The target is a rhodanese domain-containing protein from Planctomycetota: MESNVPMVLLDARSGEWDDKSRIPGARSLNDKSTRDEVNKIIETKDTLVVTYCSNLKCGASNKLYIHLKKLGYKNVLEYPFGIQGWLEAGNDIEKEE

The starting binder is a nanobody: QVQLVESGGGSVQAGGSLRLSCAASGYTSSIYTMGWFRQAPGKEREGVAALRWRNGRTYYADSVKGRFTVSLDNAKNTVYLQMNSLKPEDTALYYCAASPFSGGNDLSEELYLYWGQGTQVTVSA

The site centres on a target strand running through Val76, Leu77 and Glu78 and the loop that follows, Tyr79 to Phe81. From the binder's CDR3 loop, Phe101 rests against target Val50, Leu77 and Tyr79, and Leu111 also meets Leu77. Binder Ser102 makes a backbone-to-backbone hydrogen bond with target Glu78, while the backbone of Gly104 bonds to Tyr65 on a target helix. In the binder's CDR1, Tyr27 touches target Ala89, and Tyr32 lies against target Leu56, Pro80 and Phe81. Binder Arg54, in CDR2, also reaches Leu56.

Residues are numbered sequentially along each chain, not by an antibody scheme. All structures and binding outcomes here are computed rather than measured. Each variant is built on the current lead, initially the starting nanobody, and every mutation is in the binder.

For R54L with L111W, the computed result is weaker binding to the target. Leu54 keeps the arginine's contact with target Leu56, and the larger Trp111 covers target Leu48 as well as Leu77. More hydrophobic contact might seem helpful, so the contacts do not explain the decline.

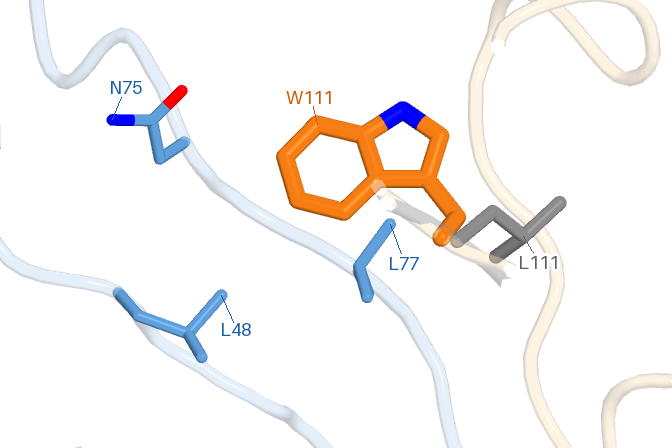
L111W beside target Leu48, Asn75 and Leu77, with the old side chain in gray, the new one in orange and target residues in blue. Each close-up shows one of several predicted models, with close polar atoms joined by dashes; some don't hold up in repeat predictions, and the text doesn't count them.

If S102P and G104A are introduced, the predicted verdict is severe impairment. No reliable bound arrangement emerges. Proline lacks a backbone NH and restricts the chain, which could disrupt the pairing with target Glu78. Alanine may also limit the bend that glycine allows near target Tyr65, and the two effects cannot be separated.

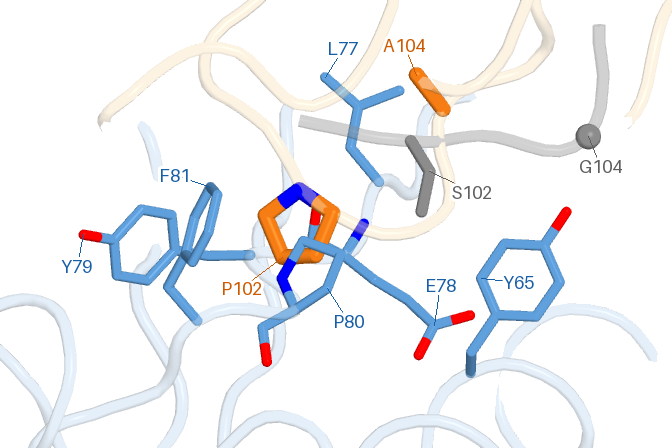
S102P and G104A laid onto the earlier design's pose, near target Tyr65, Glu78 and Pro80.

With S102N and G104R on the binder, predicted binding is down against the current lead. Asn102 preserves the backbone pairing with target Glu78 and adds another hydrogen bond to it. Arg104, however, only grazes target Tyr65 and Lys69, without glycine's backbone bond, and binder Tyr32 leaves target Leu56. The added bond apparently does not make up for these losses.

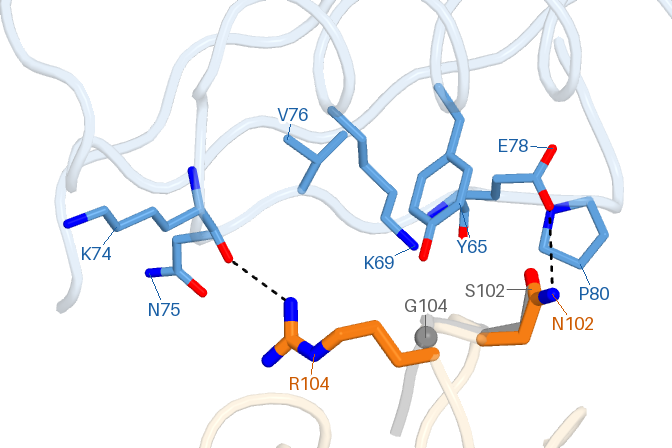
S102N and G104R with target Tyr65, Lys69 and Glu78.

After F101D and L111M, the binder is expected to show a large loss in affinity. The complex can no longer be modelled with confidence. Methionine is a fairly conservative substitute for leucine, so suspicion falls on Asp101, which would put a charge where an aromatic ring covered target Val50, Leu77 and Tyr79.

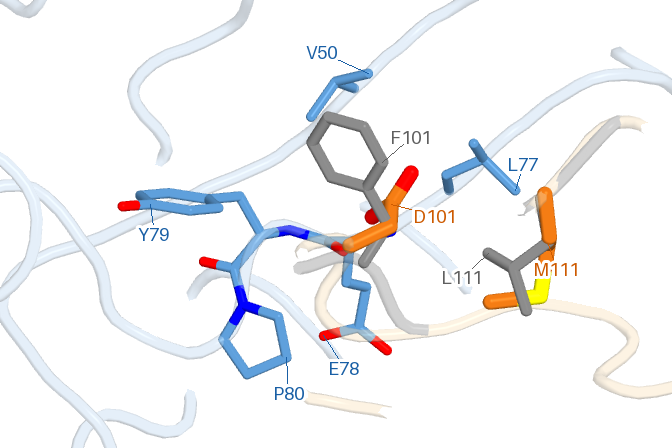
F101D and L111M laid onto the earlier design's pose, near target Val50, Leu77 and Tyr79.

The variant with S102G and G104N is predicted to perform worse against the target than the current lead. The backbone bonds to target Glu78 and Tyr65 both survive, although binder Tyr32 again loses target Leu56. Moving a glycine along CDR3 may change the loop's preferred shape, but the contacts offer no clear cause.

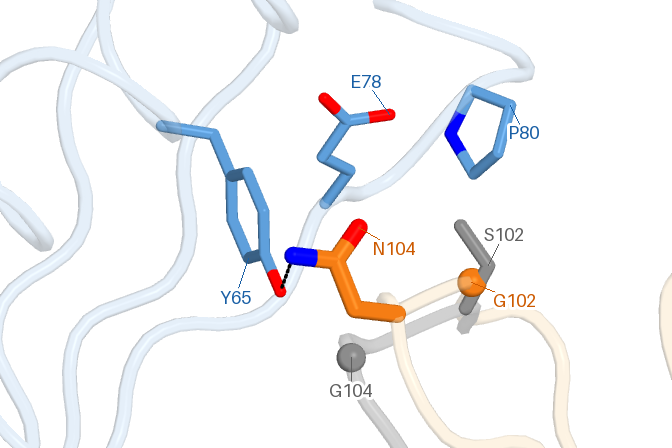
S102G and G104N with target Tyr65, Glu78 and Pro80.

Carrying P100L and G104L, the nanobody is predicted to be a much weaker binder. Its placement on the target becomes uncertain. Binder Pro100 only brushes target Tyr79, Pro80 and Phe81 in the lead, but its rigid ring may help position Phe101. Leucine removes that restraint, while the other leucine replaces the flexible glycine beside target Tyr65.

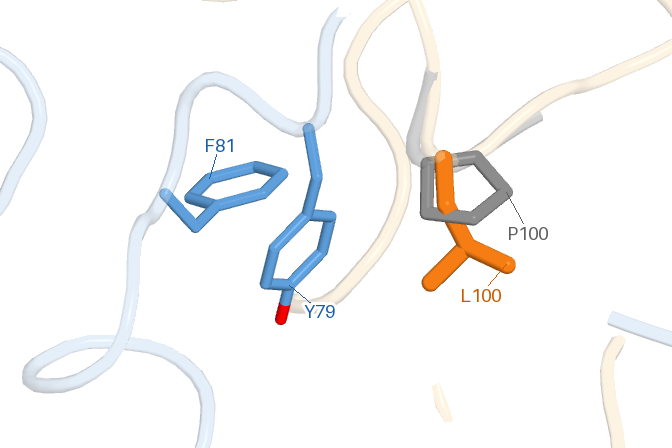
P100L next to target Tyr79 and Phe81.

The calculation for P100V with S102L gives far weaker binding. Again there is no dependable complex to inspect. These mutations flank binder Phe101, removing the proline on one side and adding bulk opposite target Glu78 on the other. Proline's loss is shared with the previous variant, which suggests a structural role without proving one.

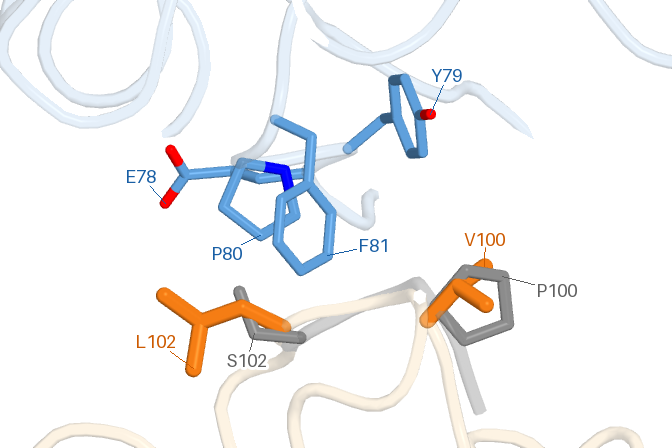
S102L and P100V beside target Glu78, Tyr79, Pro80 and Phe81.

If E110L and L113D are introduced, the forecast for binding is essentially no change. Neither of the original CDR3 residues holds a steady contact with the target. Leu110 now lightly touches target Asn75 and Leu77, and Asp113 remains unengaged. These positions may simply contribute little in this arrangement, or their effects may cancel. The lead stays as it is.

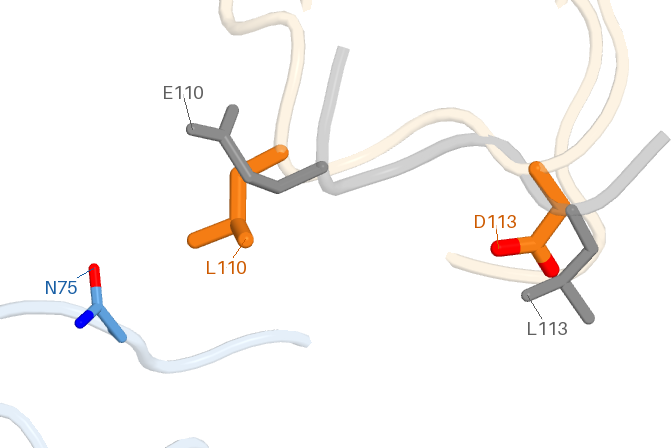
E110L and L113D shown with target Asn75.

I31S and L111R together put predicted binding below that of the current lead. The binder shifts on the target. Ser31, in CDR1, sits more firmly against target Phe81 than isoleucine did, binder Pro100 also settles onto Phe81, and binder Glu110 hydrogen-bonds to target Asn75. In exchange, charged Arg111 scarcely reaches target Leu77, binder Tyr32 loses Leu56 and Pro80, and the bond from Gly104 to target Tyr65 disappears. The new contacts seem a poor trade for the old.

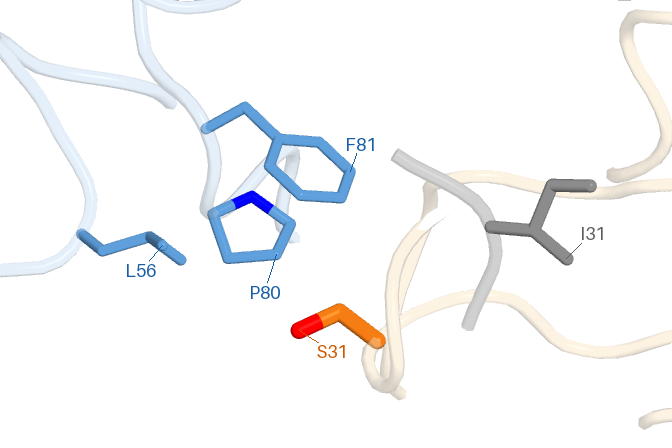
I31S near target Leu56, Pro80 and Phe81, with the old binder laid onto the new pose.

After P100K and F101Q, modelled affinity falls steeply relative to the current lead. No convincing binding geometry is found. Two flexible, polar side chains replace the rings that faced target Val50, Leu77 and Tyr79 to Phe81. That largely nonpolar surface probably offers little to repay stripping water from lysine and glutamine.

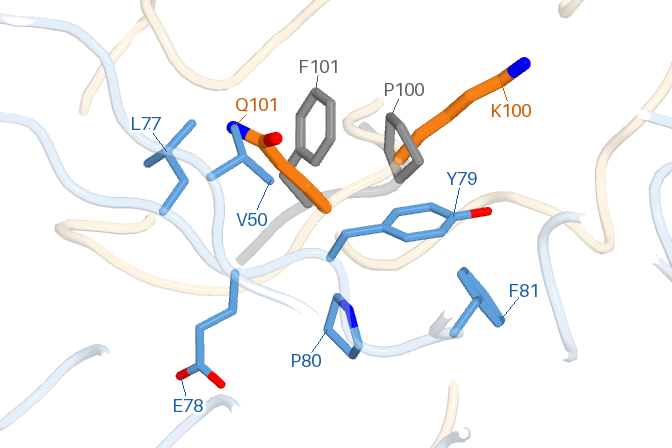
F101Q and P100K laid onto the earlier design's pose, near target Val50, Leu77, Tyr79 and Phe81.

Against the target, the variant combining Y32K and G104V is computed to fare far worse than the current lead. Its bound position is unresolved. Lysine brings a charge to where tyrosine lay on target Leu56, Pro80 and Phe81, and branched valine restricts the backbone near target Tyr65. Either could be responsible.

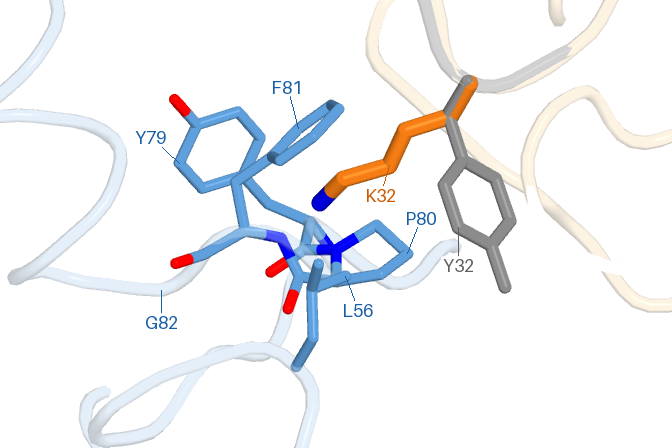
Y32K laid onto the earlier design's pose, near target Leu56, Pro80 and Phe81.

With Y32R and F101M, the nanobody is expected to be a far weaker binder than the current lead. Here too the modelling settles on no trustworthy complex. Arginine again places a long, charged side chain by target Leu56, Pro80 and Phe81. Methionine keeps position 101 hydrophobic but lacks the flat ring that rested on target Val50, Leu77 and Tyr79.

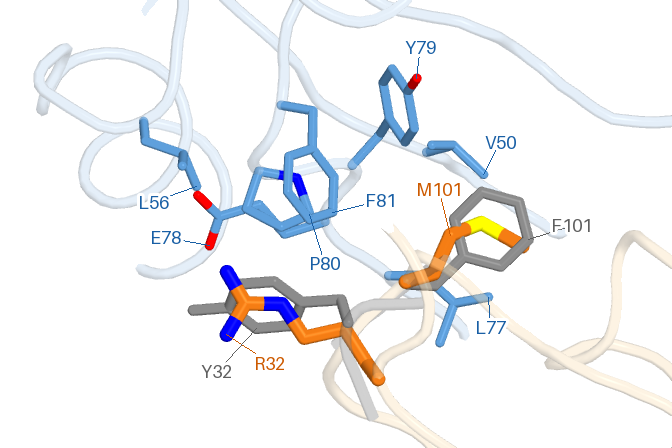
F101M and Y32R with target Val50, Leu56, Leu77, Tyr79 and Phe81.

Computed binding for S102V with L111Y is weaker. Val102 keeps the backbone pairing and adds side-chain contact with target Glu78 and Pro80. Tyr111 covers target Leu48 and Leu77 and hydrogen-bonds to Asn75. Elsewhere, though, binder Tyr32 loses target Leu56 and Gly104 loses its bond to target Tyr65. The larger side chains may gain locally while disturbing the overall fit.

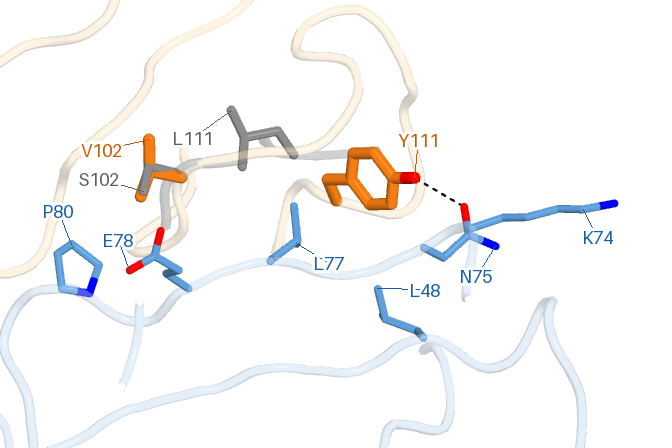
S102V and L111Y with target Leu48, Asn75, Leu77, Glu78 and Pro80.

If R54K and L111T are introduced, the predicted verdict is improvement. Lys54 keeps the positive charge but lies against target Phe81, where arginine met Leu56. The small Thr111 makes only glancing contact with target Leu77. Since larger residues at 111 appear only in poorer variants, less bulk may let CDR3 seat better, though Lys54 could equally deserve the credit. Both mutations are carried forward in the new lead.

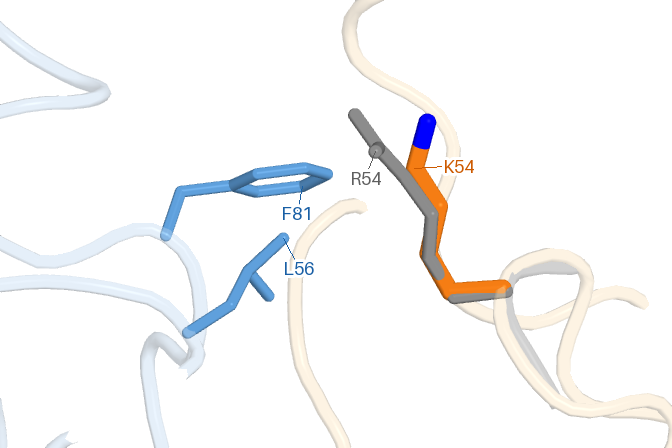
R54K beside target Leu56 and Phe81.

With F101L and S102K on this lead, predicted binding goes down. Leu101 still meets target Val50, Leu77 and Tyr79 and reaches Met1, but loses the contact that phenylalanine makes with Glu78 in the current lead. Lys102 retains the backbone pairing and leans on target Glu78 and Pro80. Leucine may fill the patch less well than a ring, although the lysine could also carry a cost.

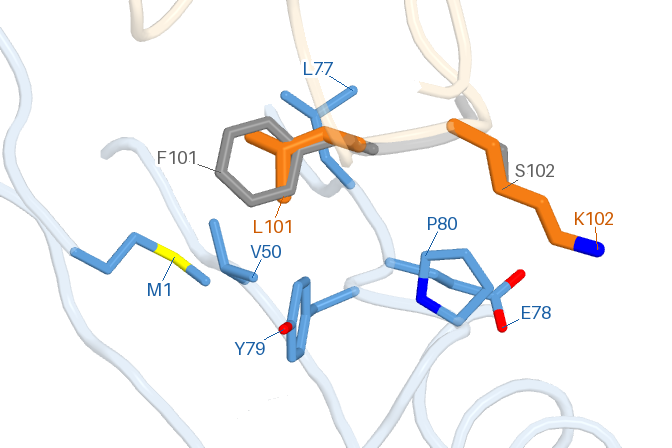
F101L and S102K with target Met1, Val50, Leu77, Glu78, Tyr79 and Pro80.

After Y32H and E110I, the binder shows a predicted gain in affinity over the current lead. His32 gives up tyrosine's hold on target Leu56, Pro80 and Phe81, and binder Lys54 leaves Phe81. Meanwhile Ile110 nestles against target Leu48 and Asn75, where glutamate only skimmed Asn75 and Leu77. The backbone of binder Gly103 now bonds to target Tyr65, and binder Leu113 meets target Ser3. A better-seated CDR3 plausibly outweighs the lost contacts. Yet leucine at 110, in a different combination, brought no gain, so hydrophobicity alone may not explain it. Both mutations are kept.

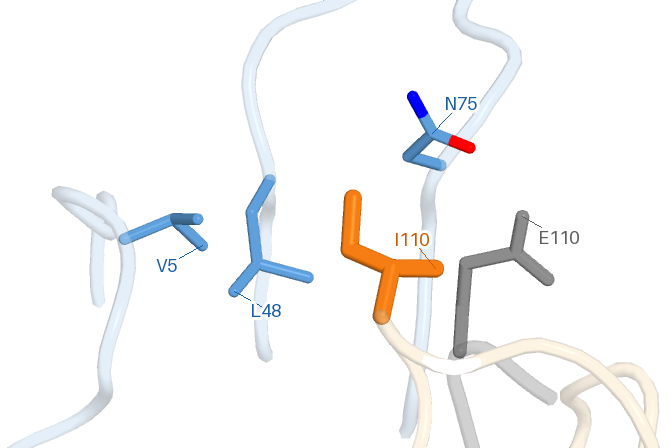
E110I beside target Val5, Leu48 and Asn75.

The best design overall carries Y32H, R54K, E110I and L111T. It is predicted to bind far better than the starting nanobody, with a confidently modelled interface: QVQLVESGGGSVQAGGSLRLSCAASGYTSSIHTMGWFRQAPGKEREGVAALRWKNGRTYYADSVKGRFTVSLDNAKNTVYLQMNSLKPEDTALYYCAASPFSGGNDLSEITYLYWGQGTQVTVSA

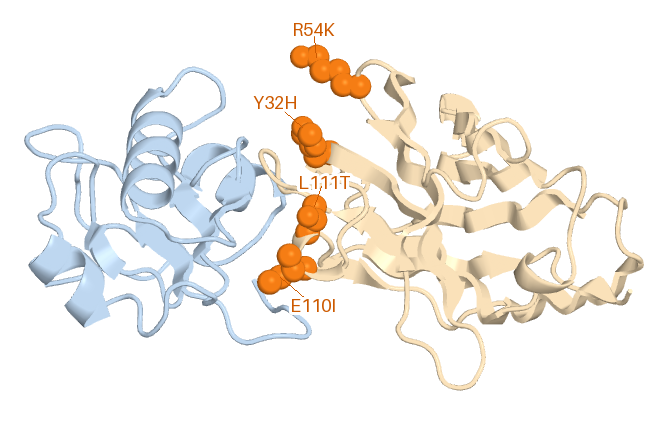
The whole final complex, with the target in pale blue, the binder in pale orange and side chains that differ from the start as orange spheres.

For this target, the predictions favor an interface carried by CDR3. At its centre, binder Phe101 spreads across target Met1, Met7, Val50 and Leu77 to Tyr79, with Pro100 beside it on Tyr79. Keep the aromatic ring and the proline, since every variant replacing either fares worse. Keep Ser102 for the backbone pairing with target Glu78. Several other residues preserve that bond, but none appears in an improved variant. Retain the glycines too: Gly103 supplies the final bond to target Tyr65, and no variant replacing Gly104 matches its lead.

Around this core, the predictions favor a branched hydrophobic residue at binder position 110 against target Leu48 and Asn75, together with a small threonine at 111. Binder Leu113 rests on target Glu2 and Ser3, and Tyr27 on target Ala89. Histidine at 32 and lysine at 54 belong to the best combination without steady contacts of their own, so covering target Leu56 and Phe81 appears optional.

Avoid polar or charged residues at binder positions 100 and 101, proline at 102, bulk at 111, and lysine or arginine at 32. These preferences are inferred from paired mutations, so none is established alone. Judge each mutation by the whole interface, because added local contacts often accompany weaker predicted binding.